The target is an Lrp/AsnC family transcriptional regulator from Thermoprotei, or possibly one domain of it: MEAVLLINCIPGKEDEISQKLRTLPWVKVVYLVYGTYDIVVVIDVPTRDDLRTLVTKHIRGINGILSTTTLLVYERYEGLSV

The starting binder is a nanobody of 119 residues: QVQLQESGGGLVQAGGSLRLSCAASGSGVSIRNAGWYRQAPGKLRELVAAISILGVAIYADSVKGRFTISRDNAKNTVYLQMNSLKAEDTAVYYCNASIYRGSSLNSYWGQGTQVTVSS

Co-folded model of the target and the binder:
């Protein structure tokens, strides 16, 4: 199952946090972004329990993360013209 | 066809140790992420441990310090070393892995192996 994680962090910690995130199981990609959020993570896990464990026990515990918001993906469409 | 096969389950006394193996079969396969799961009678399946291709492991709180997940990429095999076993560890243990074959990445489940911890 796929999820998108929206992260706010302490300013200046974005690179450090992103390097830790990219080493974890089930993390597909880590985006550093401008705007309301600082980091966006795409996650693909076998089960909903794995998503909860990854986020609550292993992501939120990373020093410098201020908040996380989890968006469960219910449908995805690939672009046809890329 | 790509298949995952668990082995190493069985009956063991409390305080004992057991090592589970999960091997990927098929020509040209490469395990990426892998995890061990367990399901006891009357309970939901739960994550025990997972490991990334870089060897970074995560564990359920109930097994931290007692269980160790590891991998041997040359053998396309993932291990679960289970020490200081307790009756509450009795369950069917399942392996899940994401596996490359050629340019395709897919997720697979094993059939499960029974672990029974007796007093």
């Amino acid at each position: 199952m796929e999820a998108v994680l929206l992260i706010n962090c302490i300013p200046g910690k974005e690179d450090e946090i992103s390097q830790k995130l990219r080493t974890l199981p089930w993390v597909k990609v880590v985006y550093l972004v401008y705007g309301t959020y600082d980091i966006v993570v795409v996650i693909d896990v076998p089960t909903r329990d794995d998503l909860r464990t990854l986020v609550t026990k292993h992501i939120r515990g990373i020093n410098g993360i201020l908040s996380t918001t989890t968006l469960l993906v219910y449908e995805r469409y690939e672009g046809l013209s890329v | 066809q790509v298949q995952l096969q668990e082995s190493g389950g069985g009956l063991v006394q409390a305080g004992g140790s057991l090592r589970l193996s999960c091997a990927a079969s098929g020509s040209g396969v490469s395990i990426r992420n892998a995890g061990w799961y367990r399901q006891a009678p009357g309970k939901l399946r739960e994550l025990v441990a997972a490991i990334s291709i870089l060897g970074v492991a995560i564990y359920a709180d109930s097994v931290k310090g007692r269980f160790t997940i590891s991998r041997d990429n040359a053998k396309n095999t993932v291990y679960l070393q289970m020490n200081s076993l307790k009756a509450e560890d009795t369950a069917v243990y399942y392996c899940n892995a994401s596996i490359y074959r050629g340019s395709s990445l897919n997720s697979y489940w094993g059939q499960g192996t029974q672990v029974t911890v007796s007093s």

The site centers on a target loop bearing Pro25 and Trp26, whose rings offer a largely nonpolar surface. The binder meets them with Asn33 of CDR1, framework Leu47 and much of CDR2, which also reaches target Thr23 and His58. Binder Tyr37 and Asn96 rest against target Pro46. Tyr37 also hydrogen-bonds to target Asp50, and binder Asp61 forms a salt bridge with target Lys57.

Numbering is sequential and follows no antibody scheme. All structures and binding outcomes here are computed, and none has been measured. Each candidate is made from, and compared with, the best design so far, called the incumbent.

We begin with Ser52Met in CDR2, where the serine hydrogen-bonds to the backbone of target Thr23 and lies against Pro25. This candidate's predicted binding is weaker than the incumbent's. The model cannot place it reliably on the target. Methionine has no hydroxyl to donate that hydrogen bond, and its length probably crowds a close approach.

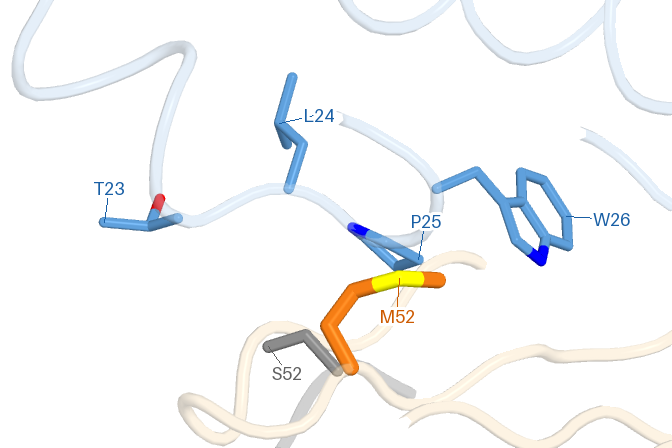
Ser52Met beside target Thr23 to Trp26, with the old side chain gray, the new one orange and target residues blue. Only one of the repeated predictions is pictured each time, with dashes for its possible hydrogen bonds; a bond that most other predictions lack is treated as absent in the text.

Asn33Pro and Asn96His come together. Asn33 touches target Pro25 and Trp26, while Asn96, in CDR3, touches target Pro46. For this pair, the model expects binding to rise, and both substitutions enter the incumbent. Pro33 now rests on target Trp26, and His96 keeps the contact with Pro46. Rings may suit these ring surfaces better than polar amides do, but we cannot credit either change alone.

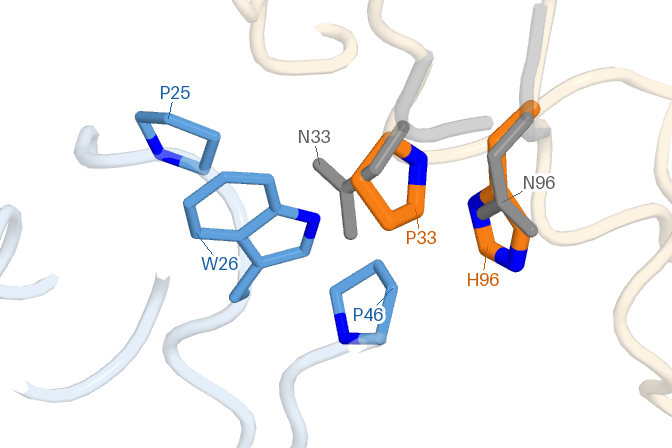
Asn33Pro and Asn96His with target Pro25, Trp26 and Pro46.

His96Leu replaces the imidazole beside target Pro46 with a branched hydrocarbon. If we introduce it, we see much looser predicted binding, so histidine stays. No dependable arrangement of the complex emerges. Hydrophobicity alone seems insufficient here: asparagine and histidine both end in flat, polar groups, which leucine lacks.

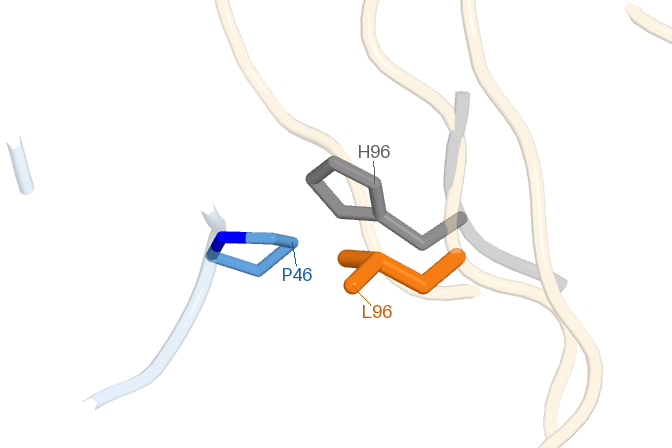
His96Leu beside target Pro46.

Ile51Phe and Val56Leu enlarge two CDR2 residues. Ile51 only grazes target Pro25, and Val56 sits against target Thr23. The pair is predicted to render the binder far less potent at binding the target, and is dropped. Its position on the target becomes uncertain. Extra bulk may distort CDR2, though either substitution could be responsible.

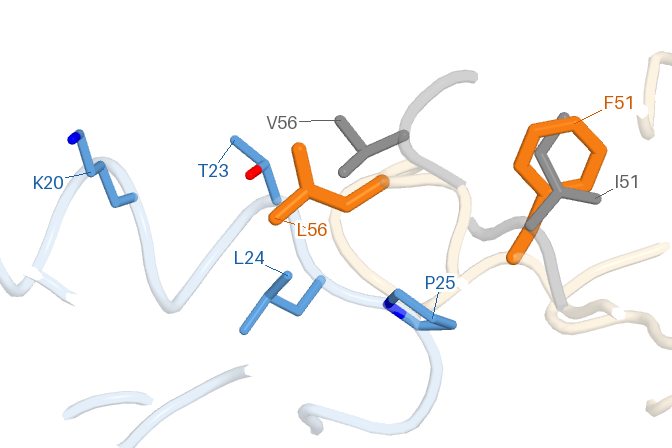
Ile51Phe and Val56Leu near target Lys20, Thr23, Leu24 and Pro25.

Ser98Met alters a CDR3 residue that has no consistent contact with the target. Here the computed binding is stronger than the incumbent's, and we carry Met98 forward. The methionine reaches target Trp26, Asp44, Val45 and Pro46. Its long, flexible side chain plausibly fills space that serine leaves empty, joining the Trp26 and Pro46 patches into one buried surface.

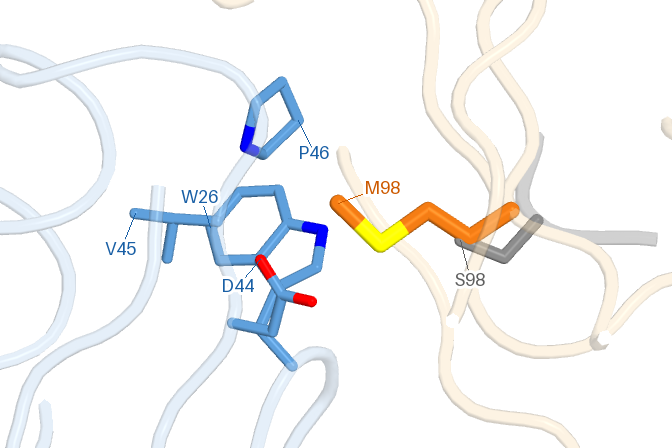
Ser98Met with target Trp26, Asp44, Val45 and Pro46.

Ile58Tyr puts an aromatic ring in CDR2, where isoleucine contacts target Pro25, Trp26 and His58. The model expects binding to fall sharply, and we keep Ile58. The candidate finds no convincing docking position. A space bordered by these target rings probably accommodates a compact branched chain more easily than a long, rigid phenol.

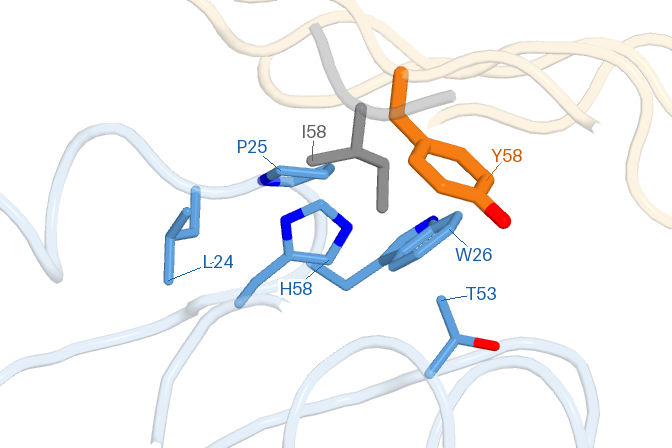
Ile58Tyr among target residues including Pro25, Trp26 and His58.

Leu54Thr makes a CDR2 residue that leans on target Thr23 smaller and more polar. With this substitution, we see roughly steady predicted binding, and the incumbent stands. Threonine only brushes target Thr23, which suggests that the leucine's fuller contact contributes little.

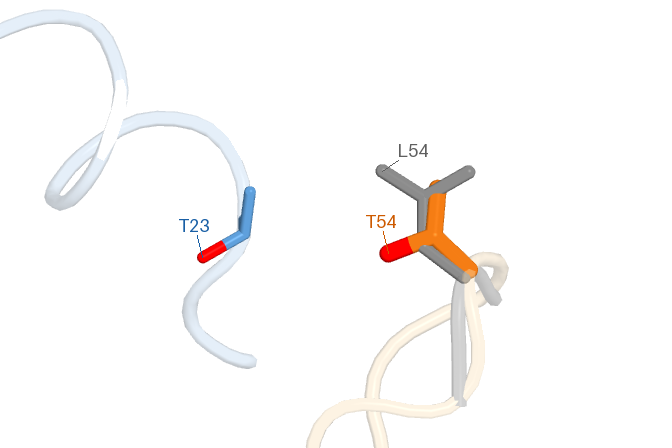
Leu54Thr beside target Thr23.

Ala50Tyr changes a CDR2 residue whose methyl group sits against target Pro25 and Trp26. In the model, it renders the binder much less potent at binding, so alanine stays. No well-defined complex results. Where a methyl already reaches the target, there is probably little spare room, and a tyrosine would push the surfaces apart.

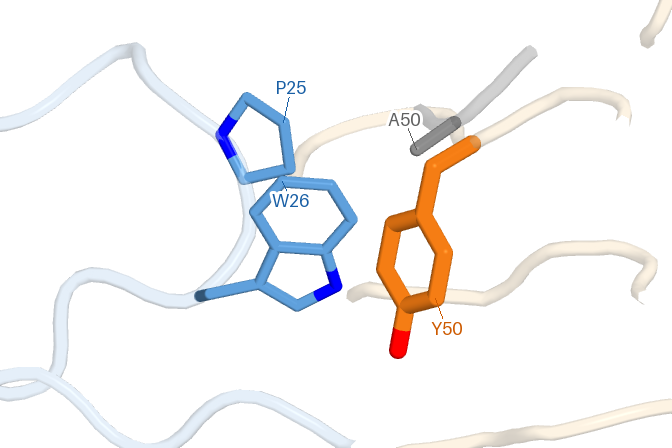
Ala50Tyr with target Pro25 and Trp26.

Ile58Pro returns to the isoleucine that meets target Pro25, Trp26 and His58. This candidate's predicted binding is far weaker than the incumbent's, and it is set aside. Its placement is unresolved. Proline has less reach and removes a backbone NH, which may disturb the strand. Together with the tyrosine result, this suggests that the position needs isoleucine's particular shape.

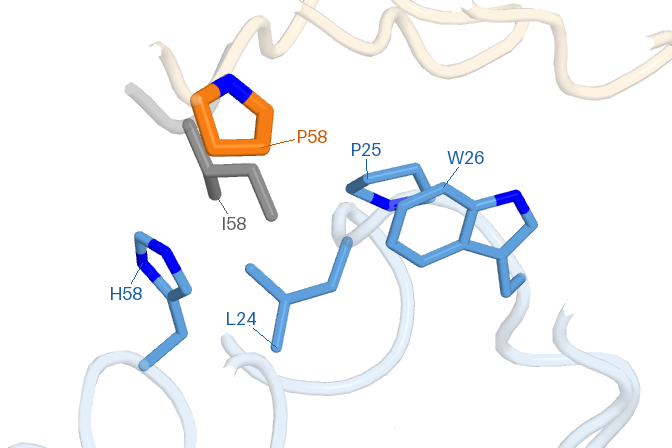
Ile58Pro with target Leu24, Pro25, Trp26 and His58.

Ala50Arg replaces the methyl against target Pro25 and Trp26 with a long, flexible cation. The model expects binding to fall steeply, leaving the incumbent in place. It offers no trustworthy bound structure. Flexibility apparently does not make up for size, and burying a charge here may add a further cost.

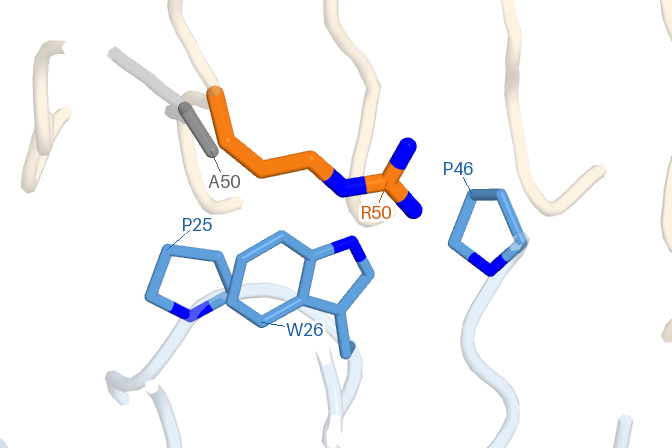
Ala50Arg near target Pro25, Trp26 and Pro46.

Ser104Arg changes a CDR3 serine that makes no lasting target contact. If we introduce it, we see tighter predicted binding, and this candidate becomes the incumbent. The arginine lies close to target Arg76, a like charge, so the contacts do not explain the gain. Attraction to target Glu78 is conceivable, but no such salt bridge is established.

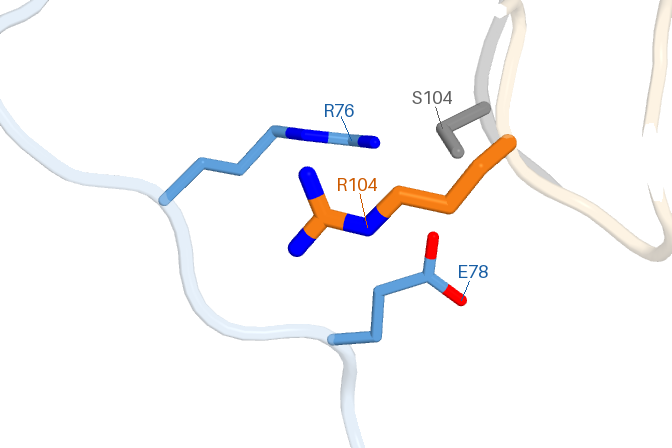
Ser104Arg with target Arg76 and Glu78.

Pro33Trp is paired with Ser103Lys. In the incumbent, Pro33 touches both Pro25 and Trp26 of the target, and Ser103 in CDR3 hydrogen-bonds to target Glu78. The pair renders the binder far less potent in predicted binding, and neither change is kept. Trp33 spreads across target Pro25, Trp26, Val27, Lys28 and Asp44, and binder Arg32 gains packing and a hydrogen bond to the backbone at target Lys28. However, Lys103 holds no contact, and binder Met98 loses target Asp44, Val45 and Pro46. The tryptophan may displace CDR3, or the lost serine bond may release it. New contacts can come at the expense of more useful ones.

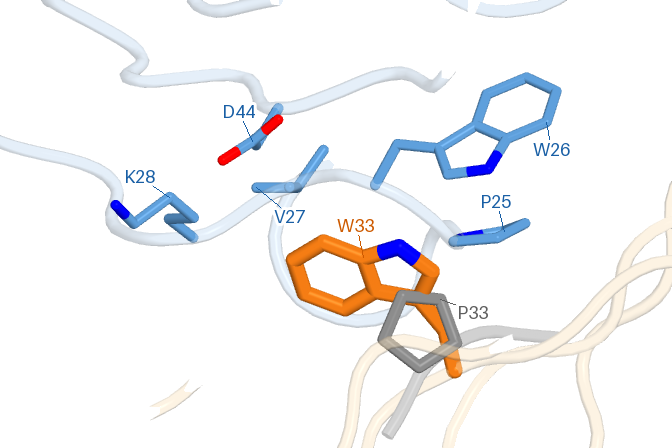
Pro33Trp with target Pro25 to Lys28 and Asp44.

Leu54Tyr puts a larger, aromatic residue in place of the leucine against target Thr23. Its computed binding is about on par with that of the incumbent, which retains leucine. Tyrosine keeps the Thr23 contact. Since threonine is tolerated too, this position probably lies on a roomy edge of the interface.

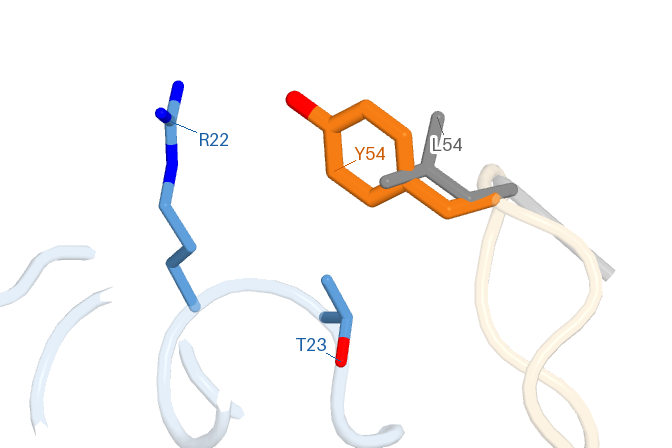
Leu54Tyr beside target Arg22 and Thr23.

Ile51Phe now comes with Ser52Phe. Ile51 skims target Pro25, while Ser52 contacts that proline and bonds to the backbone of target Thr23. For this pair, the model expects a large fall in binding, and we discard both. The bound orientation is uncertain. Loss of the serine hydroxyl would fit the Ser52Met result, but Ile51Phe is never tested alone and may contribute.

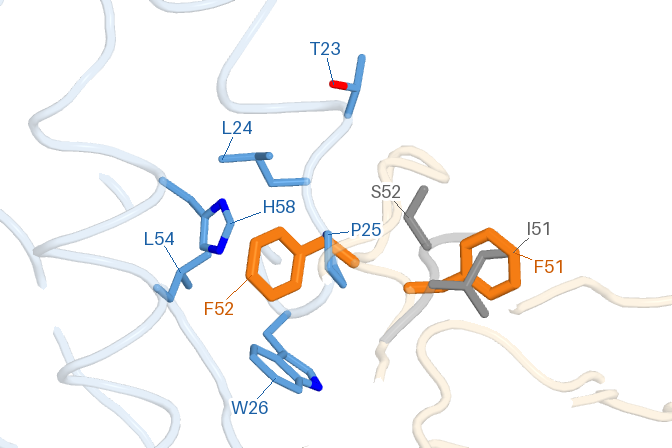
Ile51Phe and Ser52Phe near target residues including Thr23, Pro25 and Trp26.

Pro33Ala removes the CDR1 ring that lies against target Pro25 and Trp26. With alanine there, we see much looser predicted binding, so proline stays. The model does not settle on a reliable complex. Proline likely supplies both a packing surface and a backbone restraint, and a methyl group would replace neither fully.

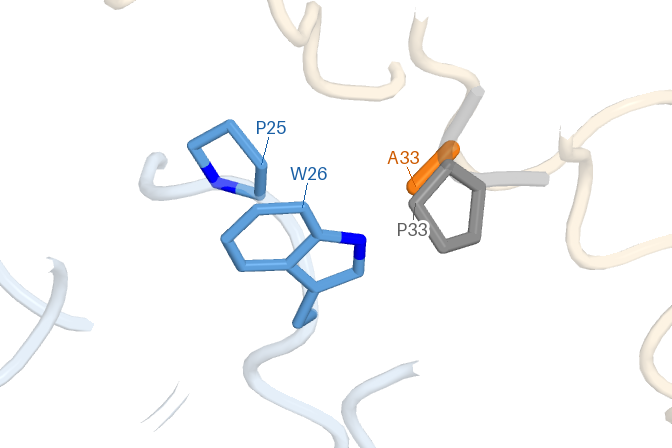
Pro33Ala with target Pro25 and Trp26.

Val56Ile and Arg104Lys are both chemically conservative. Val56 contacts target Thr23, and Arg104 sits near target Arg76. Together they are predicted to render the binder less potent at binding, and the incumbent remains. Ile56 still touches Thr23, but Lys104 has no regular partner, and binder Tyr37 loses its contact with target Pro46. Positive charge alone may not reproduce arginine's effect, or the larger residue at 56 may shift the binder.

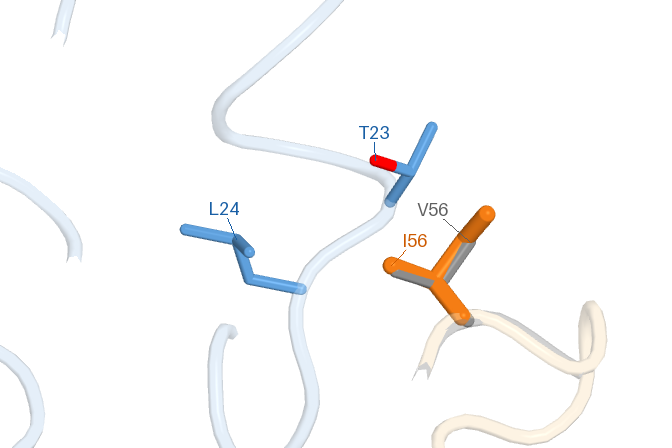
Val56Ile beside target Thr23 and Leu24.

Arg104Glu and Leu105Tyr change neighbors in CDR3, reversing the charge near target Arg76 and replacing a leucine that rests on target Lys28. This candidate's modelled binding is far weaker than the incumbent's, and it is not kept. Neither new residue engages the target consistently, although glutamate could in principle pair with Arg76. Binder Met98 also loses target Asp44, Val45 and Pro46, suggesting that the pair shifts CDR3 more broadly.

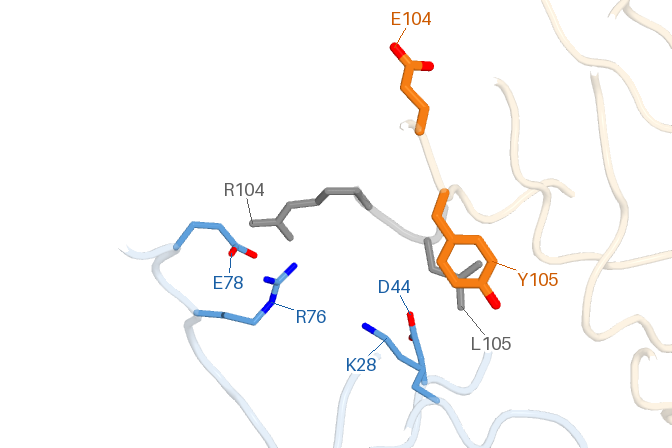
Arg104Glu and Leu105Tyr with target Lys28, Asp44, Arg76 and Glu78.

Ala50Trp places an indole where alanine meets target Pro25 and Trp26. The model expects binding to drop greatly, and Ala50 is retained. No credible fit is found. Tyrosine, arginine and tryptophan differ in chemistry but are all large, so crowding is the simplest explanation for their shared result.

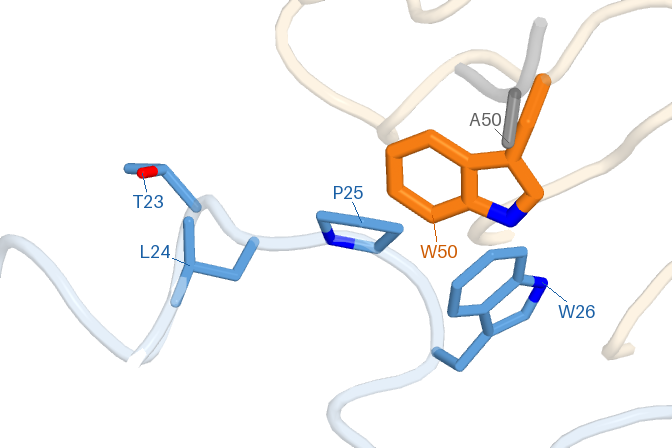
Ala50Trp beside target Thr23 to Trp26.

Leu105Asn exchanges the leucine on target Lys28 for a polar residue of similar shape. If we introduce it, we see far looser predicted binding, so leucine stays. Asparagine makes no persistent contact. Leucine probably covers the hydrocarbon stem of the lysine, a contact that neither this amide nor the tyrosine of the earlier pair maintains.

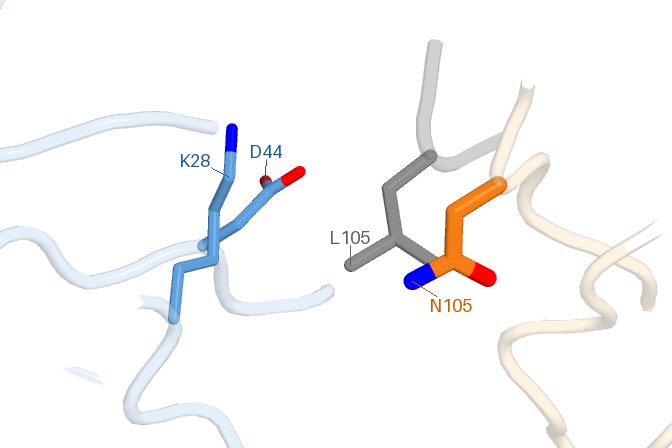
Leu105Asn near target Lys28 and Asp44.

The best design overall carries Asn33Pro, Asn96His, Ser98Met and Ser104Arg. It is predicted to bind far better than the starting nanobody, with moderate confidence in the modelled interface.

Its sequence is: QVQLQESGGGLVQAGGSLRLSCAASGSGVSIRPAGWYRQAPGKLRELVAAISILGVAIYADSVKGRFTISRDNAKNTVYLQMNSLKAEDTAVYYCHAMIYRGSRLNSYWGQGTQVTVSS

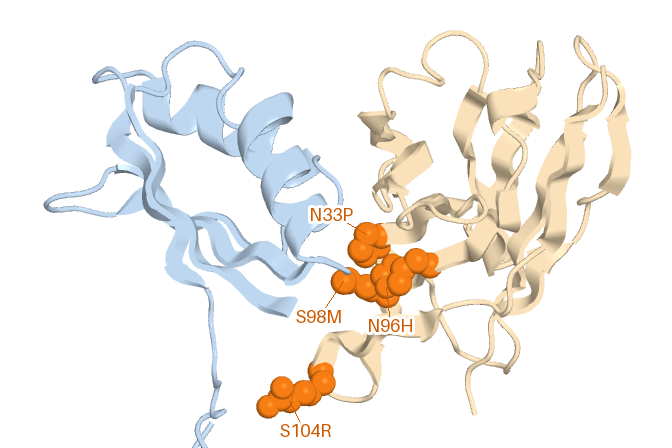
The final complex, with the target pale blue, the binder pale orange and the substituted side chains as orange spheres.

Against this target, the predictions favor a close fit of compact side chains around its Pro25 and Trp26. On the binder, that means proline at 33, alanine at 50 and isoleucine at 58, with serine at 52 to bond to the backbone of target Thr23. In CDR3 they favor histidine over leucine at 96, a long nonpolar methionine at 98 to span target Trp26 and Pro46, and leucine at 105 against target Lys28. Arginine is favored at 104, for reasons that remain unclear. Binder Tyr37, Asp61 and Ser103 supply polar links to target Asp50, Lys57 and Glu78 respectively, though their separate worth is untested. Binder position 54 tolerates both a smaller and a larger residue.

The predictions disfavor bulk at binder positions 50, 52 and 58, proline at 58, alanine at 33 and a polar amide at 105. They also disfavor combinations that pull Met98 away from target Asp44, Val45 and Pro46, even when new contacts form elsewhere.